# Design review: a nanobody against an archaeal toxin-antitoxin repressor

The target was the cytotoxic translational repressor of a toxin-antitoxin stability system from the Stenosarchaea group, possibly one domain of it: MVAGPKARAFIDLLPVKDQQIIVTTLDRLAAGPWPGKGGDKEKLVLPGGIISYRIHVGRRYTAFYTIDKEAKRVLVHFVMTIEQAHKKYGR

The starting binder was a 115-residue nanobody, numbered sequentially along its chain: QLQLVESGGGLVQAGGSMRLSCAASRNIDFAVLGWHRQAPGKQRELVAKIKWDRPEYADSVKGRFTISRDNTKNTVYLQMNSLKVEDTAVYYCAARRIGSSTIYWGQGTQVTVSS

Backbone model:
Amino acid sequence: MVAGPKARAFIDLLPVKDQQIIVTTLDRLAAGPWPGKGGDKEKLVLPGGIISYRIHVGRRYTAFYTIDKEAKRVLVHFVMTIEQAHKKYGR
Amino acid sequence: QLQLVESGGGLVQAGGSMRLSCAASRNIDFAVLGWHRQAPGKQRELVAKIKWDRPEYADSVKGRFTISRDNTKNTVYLQMNSLKVEDTAVYYCAARRIGSSTIYWGQGTQVTVSS
């Protein structure tokens, strides 16, 4: 799993407790990045047909990621507040 | 429960090079990784650390040592060039998860630089 530059910058500015919550949740993505029945992960189809995913992190943050199946790797592009995620992707 | 195992230490002539490796028992994607060293009679000191892709070095090793990581192999490296006798020490790998104060240490590997 790899965190991109914008995700890293956001995590670094957070309180240590929130950093721990995000890192713990993102570590679990390596074992199960695909959406299931639990609803914590969601597939997104973005403009241009780009496939992305999101995961809720506690009740405060959302992380956006893609899956590289050939490399068996998850790339986390963004981490943001739930409010920021709703503004960017709706509701 | 992160276990760290160092390798690559040994005897090297001054001016020479050596590469240390540290294998982690779990993924290191969200860890701050580092190398420390302890010479006889001295306190353990930070040599290099890396958070994300941003390395930091002790002044005494800048330009000579390079820390790097390969998250796909759960391994962190220390490339040591232009070695000096004062670099003689036991080198320890260290790891800390981002957001945690707990530090995991390896057992250490001896590096001896002869003149």
């Amino acid at each position: 799993m790899v965190a991109g530059p914008k995700a890293r910058a956001f995590i670094d500015l957070l309180p240590v407790k929130d950093q721990q919550i995000i890192v713990t949740t993102l570590d679990r993505l390596a074992a199960g990045p695909w959406p299931g029945k639990g609803g914590d992960k969601e597939k997104l189809v973005l403009p241009g047909g780009i496939i992305s995913y999101r995961i809720h992190v506690g009740r405060r943050y959302t992380a956006f990621y893609t899956i590289d199946k050939e490399a068996k790797r998850v790339l986390v592009h963004f981490v943001m507040t739930i409010e920021q995620a709703h503004k960017k992707y709706g509701r | 429960q992160l276990q760290l195992v160092e390798s690559g230490g040994g005897l090297v002539q001054a001016g020479g090079s050596m590469r240390l490796s540290c294998a982690a028992s779990r993924n290191i994607d969200f860890a701050v990784l580092g190398w420390h060293r302890q010479a006889p009679g001295k306190q353990r000191e930070l040599v290099a650390k890396i958070k994300w892709d941003r390395p930091e070095y002790a002044d005494s090793v800048k330009g000579r040592f390079t820390i790097s990581r390969d998250n796909t192999k759960n391994t962190v490296y220390l490339q040591m060039n232009s070695l000096k006798v004062e670099d003689t020490a036991v080198y320890y790998c260290a790891a800390r998860r981002i957001g945690s104060s707990t530090i995991y240490w390896g057992q250490g590997t001896q590096v001896t630089v002869s003149s």

The site combined the target's N-terminal loop, Met1 to Ala3, with a helical surface running from Arg8 to Asp27. In the binder's CDR1, Asp29 met target Met1, while Phe30 lay against target Met1, Val23 and Leu26. In CDR2, Trp52 covered target Arg8, Ile11 and Asp12, with Lys51 and Arg54 forming salt bridges to that aspartate and Asp53 to that arginine. In CDR3, Arg97 paired with target Asp27, and Ile98 rested on target Gln19 and Val23.

Every structure, gain, loss and tie described here was computed rather than measured.

## The CDR2 patch and its flanking loops

Round 1 combined p.Asp29Leu in CDR1 with p.Trp52Ile in CDR2, and the prediction, in short, was far worse. Binder Asp29 had touched target Met1 and hydrogen-bonded to its backbone, while Trp52 had spread across the target helix and hydrogen-bonded to its Asp12. The variant could not be placed reliably. Neither aliphatic side chain could make such hydrogen bonds, but their separate effects were unresolved.

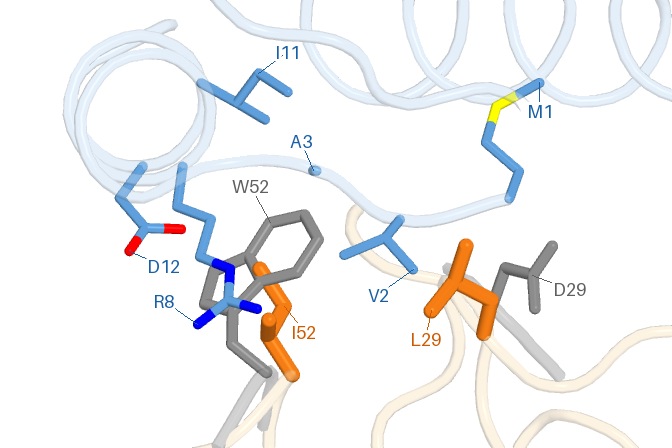
Substitutions p.Asp29Leu and p.Trp52Ile laid onto the parent's pose near target Met1, Arg8, Ile11 and Asp12, with old side chains gray, new ones orange and target residues blue. Throughout, dashed lines are the polar contacts of just the one model drawn; some don't hold up in repeat predictions, and the text doesn't count them.

In round 2, introducing p.Trp52Tyr alone sharply lowered the binder's predicted affinity. No dependable binding pose remained. Tyrosine kept an aromatic ring and a hydrogen-bond donor, so the patch at target Arg8, Ile11 and Asp12 seemed to need the indole's broader surface or its particular donor geometry.

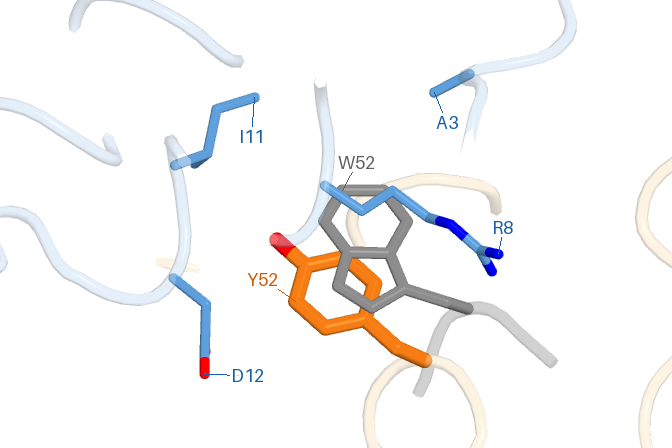
Substitution p.Trp52Tyr beside target Ala3, Arg8, Ile11 and Asp12.

Modelled binding after p.Ala31Leu, the CDR1 substitution of round 3, remained comparable. Neither alanine nor leucine held a consistent contact with the target, although neighboring binder Phe30 gained packing against target Asp27. The starting design remained the parent sequence.

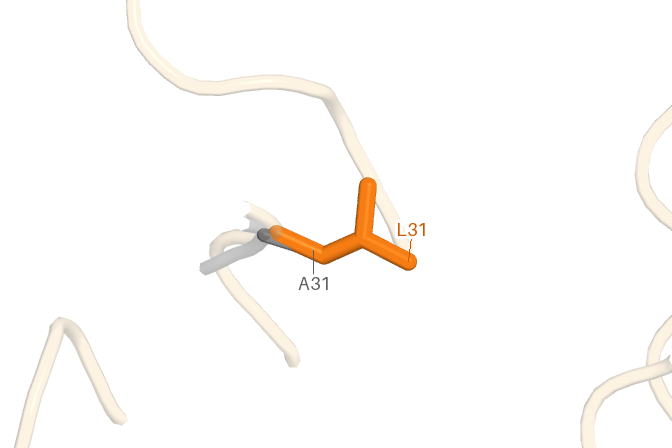
Substitution p.Ala31Leu, with no target residue close enough to draw.

Round 4 assessed p.Lys51Arg in CDR2 with p.Arg97Trp in CDR3; the computed verdict was beneficial. Binder Arg51 kept the salt bridge to target Asp12 and added a hydrogen bond to target Gln19, consistent with a guanidinium group's ability to serve several partners. Trp97 gave up the salt bridge to target Asp27 and found no stable contact, but binder Arg26 took over that pairing. This round could not divide the credit, and both substitutions entered the parent sequence.

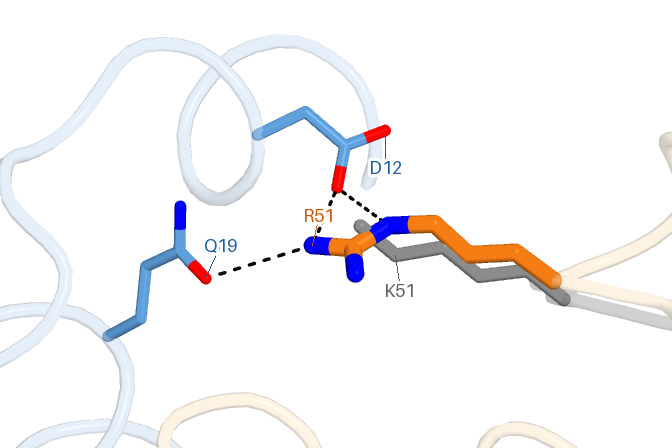
Substitution p.Lys51Arg with target Asp12 and Gln19.

The verdict on round 5, p.Arg51Ile with p.Trp52Pro, was greatly reduced predicted binding. In the parent sequence, Arg51 had engaged target Asp12 and Gln19, and Trp52 had covered target Ala3, Arg8, Ile11 and Asp12. No credible complex emerged for the variant. Losing the charge, losing the indole and constraining the CDR2 backbone with proline could each have contributed.

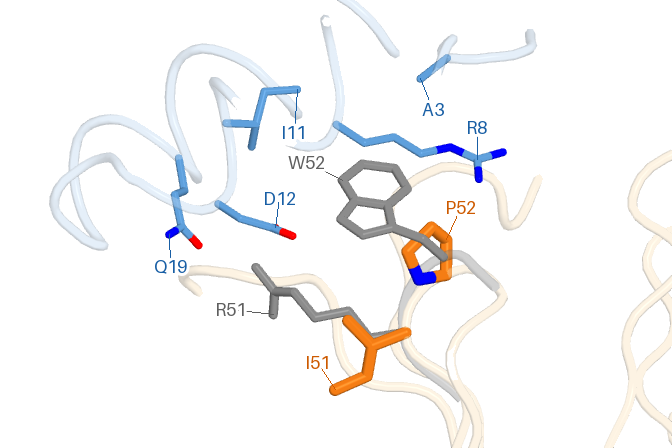
Substitutions p.Arg51Ile and p.Trp52Pro laid onto the parent's pose near target Arg8, Ile11, Asp12 and Gln19.

## CDR3 and the target's N-terminal loop

What p.Ile98Leu with p.Gly99Pro did to expected binding in round 6 was reduce it severely. In CDR3, Ile98 had packed against target Gln19 and Val23, while Gly99 had only grazed target Val16, Gln19 and Gln20. The variant's placement was too uncertain to assign contacts. Leucine preserved hydrophobicity but moved the side-chain branch, and proline restricted a flexible backbone, so either might have spoiled the loop's fit.

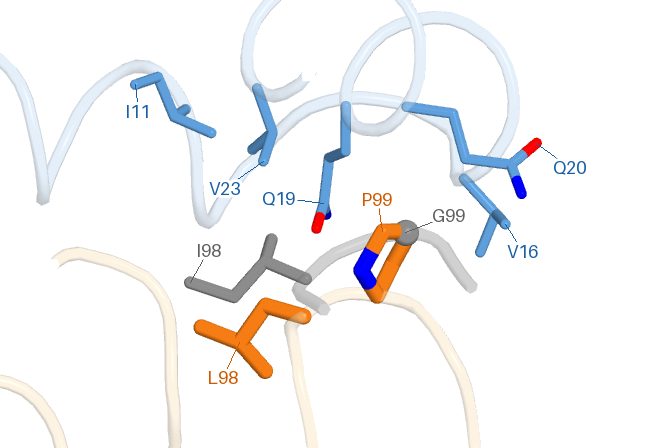
Substitutions p.Ile98Leu and p.Gly99Pro near target Val16, Gln19, Gln20 and Val23.

In a word, the prediction for p.Asp29Val in round 7 was better. Binder Asp29 had hydrogen-bonded to the backbone of target Met1 and Val2, whereas valine kept only the packing against Met1. Elsewhere, binder Phe30 gained contact with target Asp27, and binder Trp97 with target Val23. The aspartate's hydrogen bonds were apparently dispensable, perhaps because they did not repay the cost of stripping water from a short, charged side chain. Val29 was carried forward.

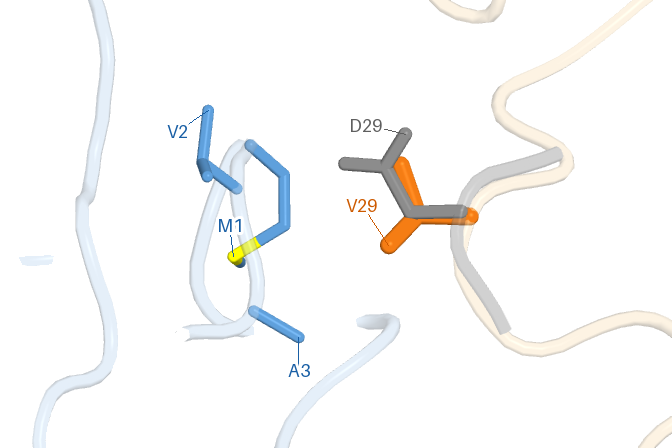
Substitution p.Asp29Val beside target Met1, Val2 and Ala3.

Introducing p.Ile98Asp in round 8 lowered predicted affinity by a wide margin. The isoleucine had rested on target Gln19 and Val23, and the aspartate variant had no trustworthy pose. A small carboxylate was probably a poor replacement for a hydrocarbon facing valine, since it offered less packing surface and a charge that valine could not satisfy.

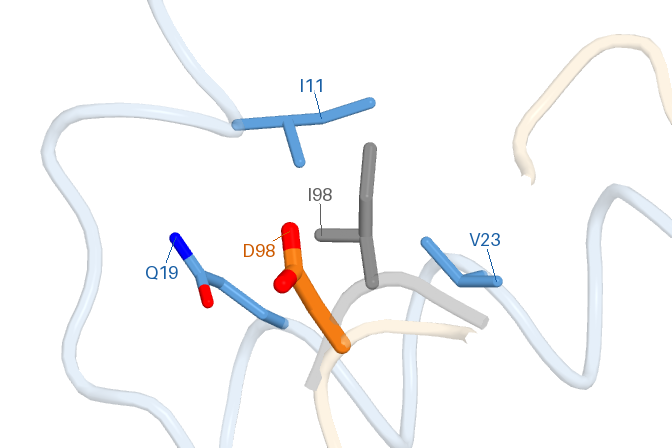
Substitution p.Ile98Asp laid onto the parent's pose near target Ile11, Gln19 and Val23.

Computed binding after p.Ser101Thr in round 9 stayed about the same. This CDR3 position made no lasting target contact with either residue, so the added methyl group apparently had little to act on. The parent sequence kept serine.

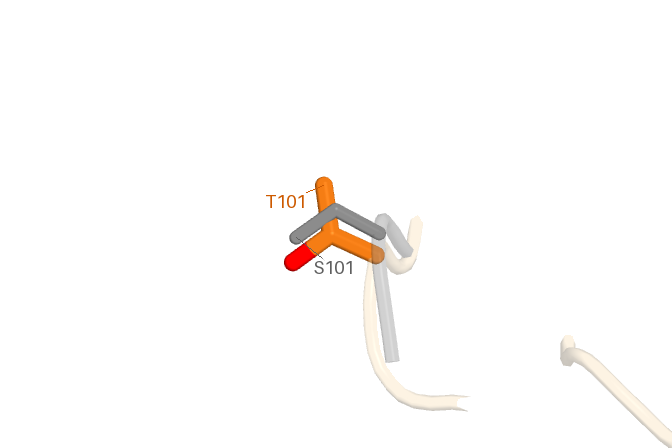
Substitution p.Ser101Thr, with no target residue within drawing distance.

Round 10 evaluated p.Gly99His, and the predicted effect was strongly detrimental. Where glycine had merely brushed the helix, histidine packed against target Gln19, Gln20 and Val23. However, binder Ile98 lost its contact with target Gln19, binder Trp97 with target Val23, and binder Phe30 with target Ala3. The ring may have acted as a wedge, making its own contacts while displacing more useful ones.

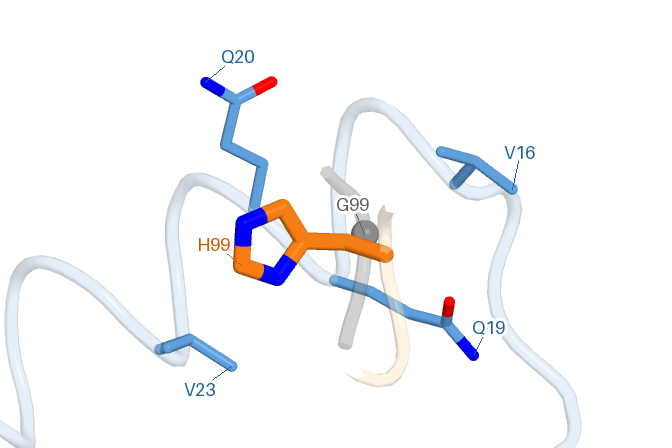
Substitution p.Gly99His against target Val16, Gln19, Gln20 and Val23.

## The helical face from target Asp12 to Asp27

Round 11 changed all three loops with p.Asn27Glu, p.Arg51Thr and p.Trp97Tyr, and the verdict was much weaker modelled binding. Binder Glu27 gained a hydrogen bond to the backbone of target Met1, which asparagine had hardly reached. Thr51 lost the salt bridge to target Asp12, and binder Trp52 stopped packing against that residue. Tyr97 still met target Val23 but lacked the hydrogen bond that Trp97 had by then formed with target Asp27. Weakening around Asp12 was a plausible cause, although no substitution was isolated.

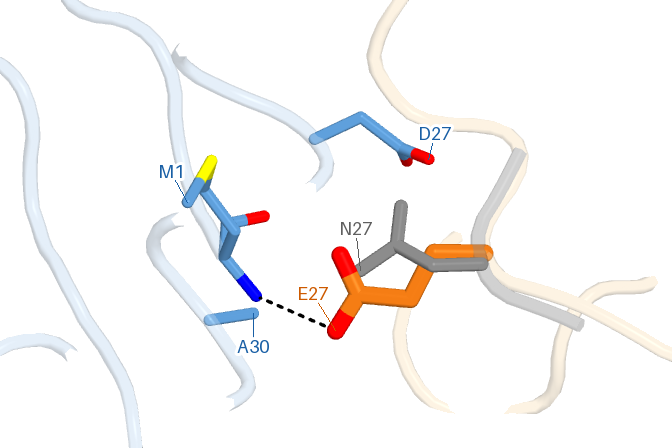
Binder substitution p.Asn27Glu near target Met1, Asp27 and Ala30.

What p.Phe30Leu, p.Ile98Leu and p.Gly99Ala together did in round 12 was cut predicted binding drastically. Binder Phe30 had spanned target Met1, Ala3, Val23, Leu26 and Asp27, with binder Ile98 sharing Val23 and Gly99 lying close to the helix. The variant yielded no convincing arrangement. Although each change looked conservative, together they shrank one hydrophobic side chain, reshaped another and added a methyl group where space seemed limited.

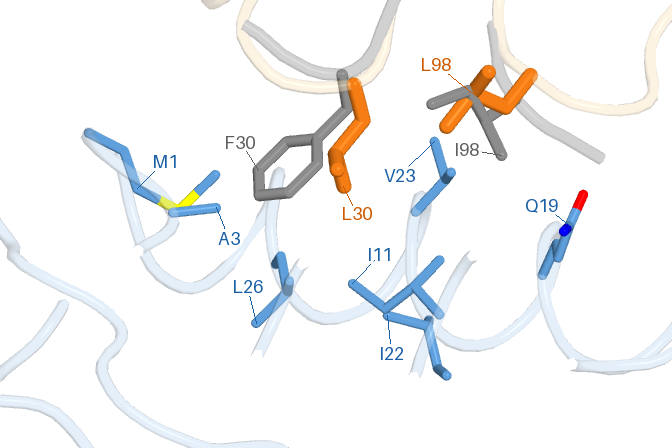
Substitutions p.Phe30Leu and p.Ile98Leu among target Met1, Ala3, Gln19, Val23 and Leu26.

Summed up briefly, the prediction for p.Val29Leu with p.Arg51Lys in round 13 was much worse. Binder Leu29 reached target Val2 as well as Met1, and Lys51 retained the salt bridge to target Asp12. The losses lay elsewhere, as binder Phe30, Trp52 and Trp97 ceased packing against target Ala3, Asp12 and Val23, respectively. That suggested a shift across the interface, which either substitution might have caused.

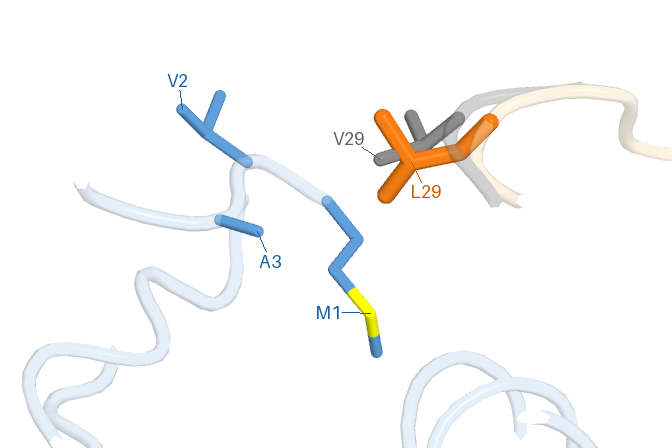
Substitution p.Val29Leu beside target Met1, Val2 and Ala3.

In round 14, introducing the reversion p.Trp97Arg lowered expected affinity. Arginine recovered its original salt bridge to target Asp27, replacing tryptophan's hydrogen bond to that residue and its packing against target Val23. This single substitution suggested that, in this background, an indole offering both contacts was worth more than the charge pair. The parent sequence remained that of round 7.

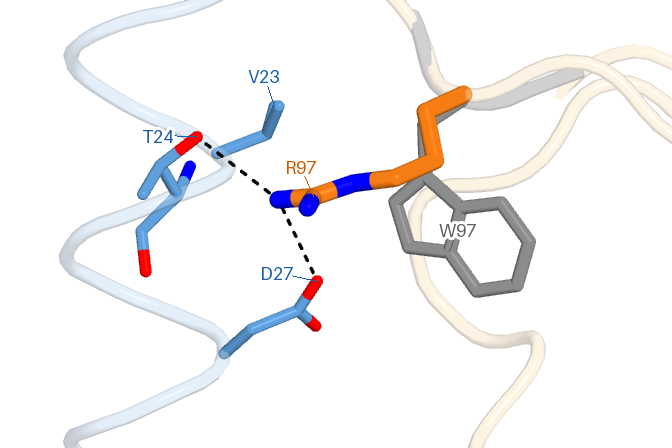
Substitution p.Trp97Arg with target Val23, Thr24 and Asp27.

## The CDR1 edge

Predicted binding after p.Asn27Glu, p.Val29Glu and p.Ser101Thr, combined in round 15, improved. Binder Glu27 only skimmed the target, and Thr101 made no regular contact. Binder Glu29 kept valine's packing against target Met1, extended it to Val2, hydrogen-bonded to the backbone of Ala3 and formed a salt bridge with Arg8. Being longer than the original aspartate, glutamate could plausibly pack along the target's loop and still deliver its charge to a partner. The contacts pointed to position 29 without proving it responsible, and all three substitutions were carried forward.

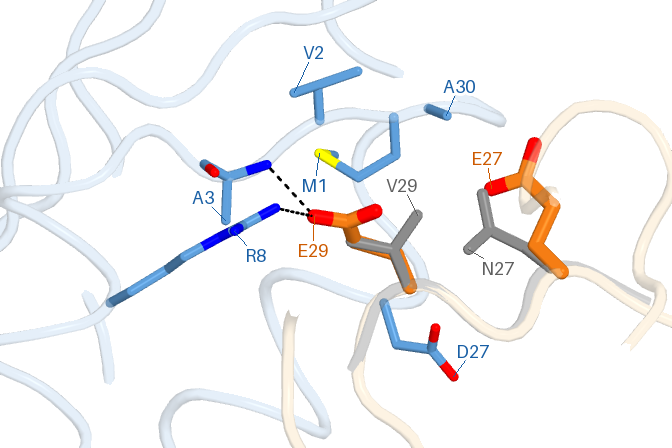
Binder substitutions p.Val29Glu and p.Asn27Glu near target Met1, Val2, Ala3, Arg8 and Asp27.

Round 16 assessed p.Ala31Trp; the modelled verdict was beneficial. Like alanine, the tryptophan held no persistent target contact. Elsewhere, binder Arg51 regained its hydrogen bond to target Gln19, and binder Trp97 gained packing and a hydrogen bond with target Thr24. Binder Glu29, Phe30 and Trp52 lost packing against target Met1, Ala3 and Asp12, respectively. These mixed changes did not clearly explain the gain, though the indole may have repositioned the loops in a way that leucine had not in an earlier background. The substitution was kept.

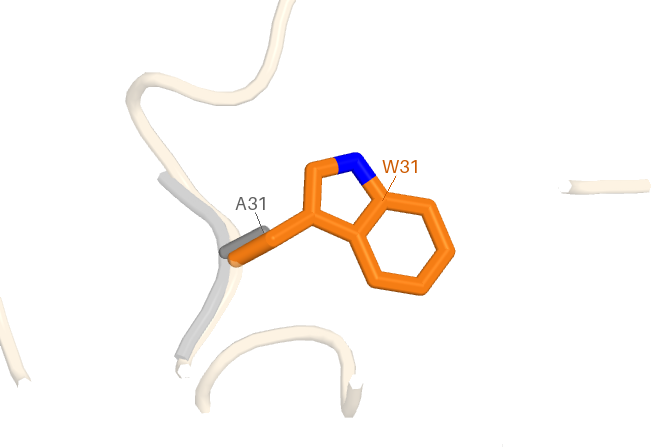
Substitution p.Ala31Trp, with no target residue near enough to show.

## The whole interface

The round 16 design was the best overall, with a confidently modelled interface and far better predicted binding than the start. It carried p.Asn27Glu, p.Asp29Glu, p.Ala31Trp, p.Lys51Arg, p.Arg97Trp and p.Ser101Thr.

Its sequence was: QLQLVESGGGLVQAGGSMRLSCAASREIEFWVLGWHRQAPGKQRELVAKIRWDRPEYADSVKGRFTISRDNTKNTVYLQMNSLKVEDTAVYYCAARWIGSTTIYWGQGTQVTVSS

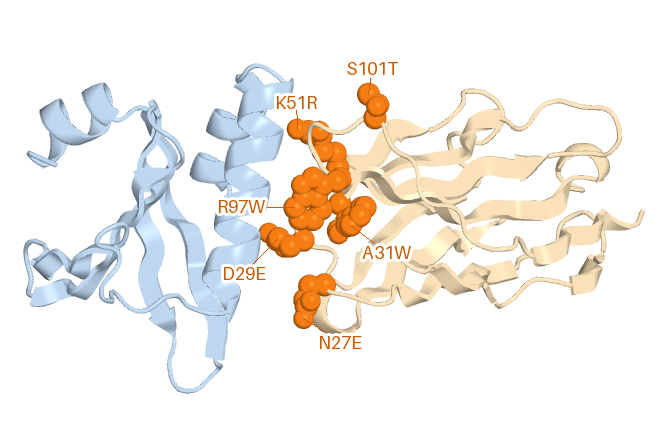
The final complex, with the target pale blue, the binder pale orange and side chains that differ from the start as orange spheres.

The predictions favored a hydrophobic center with well-placed charges around it. Binder Phe30, Trp97 and Ile98 converged on target Val23, while binder Trp52 covered target Ala3, Arg8 and Ile11 and hydrogen-bonded to Asp12. Around them, binder Glu29 and Asp53 paired with target Arg8, binder Arg51 and Arg54 with target Asp12, and binder Arg26 with target Asp27, although binder positions 26, 53 and 54 were never varied.

Single substitutions supported tryptophan at binder positions 52 and 97 and, apparently indirectly, at 31. At 29, valine was preferred to aspartate. Support for Glu29, Phe30 and Arg51 came only from their contacts and from combined substitutions.

The predictions disfavored even an aromatic swap to tyrosine at 52, arginine at 97, an acid at 98 and histidine's bulk in place of Gly99. Every combination that removed Arg51 or put leucine at 29 or 98 also fared poorly. Overall, they favored side chains of the particular shape that preserved packing across all three loops over those that added a local contact at its expense.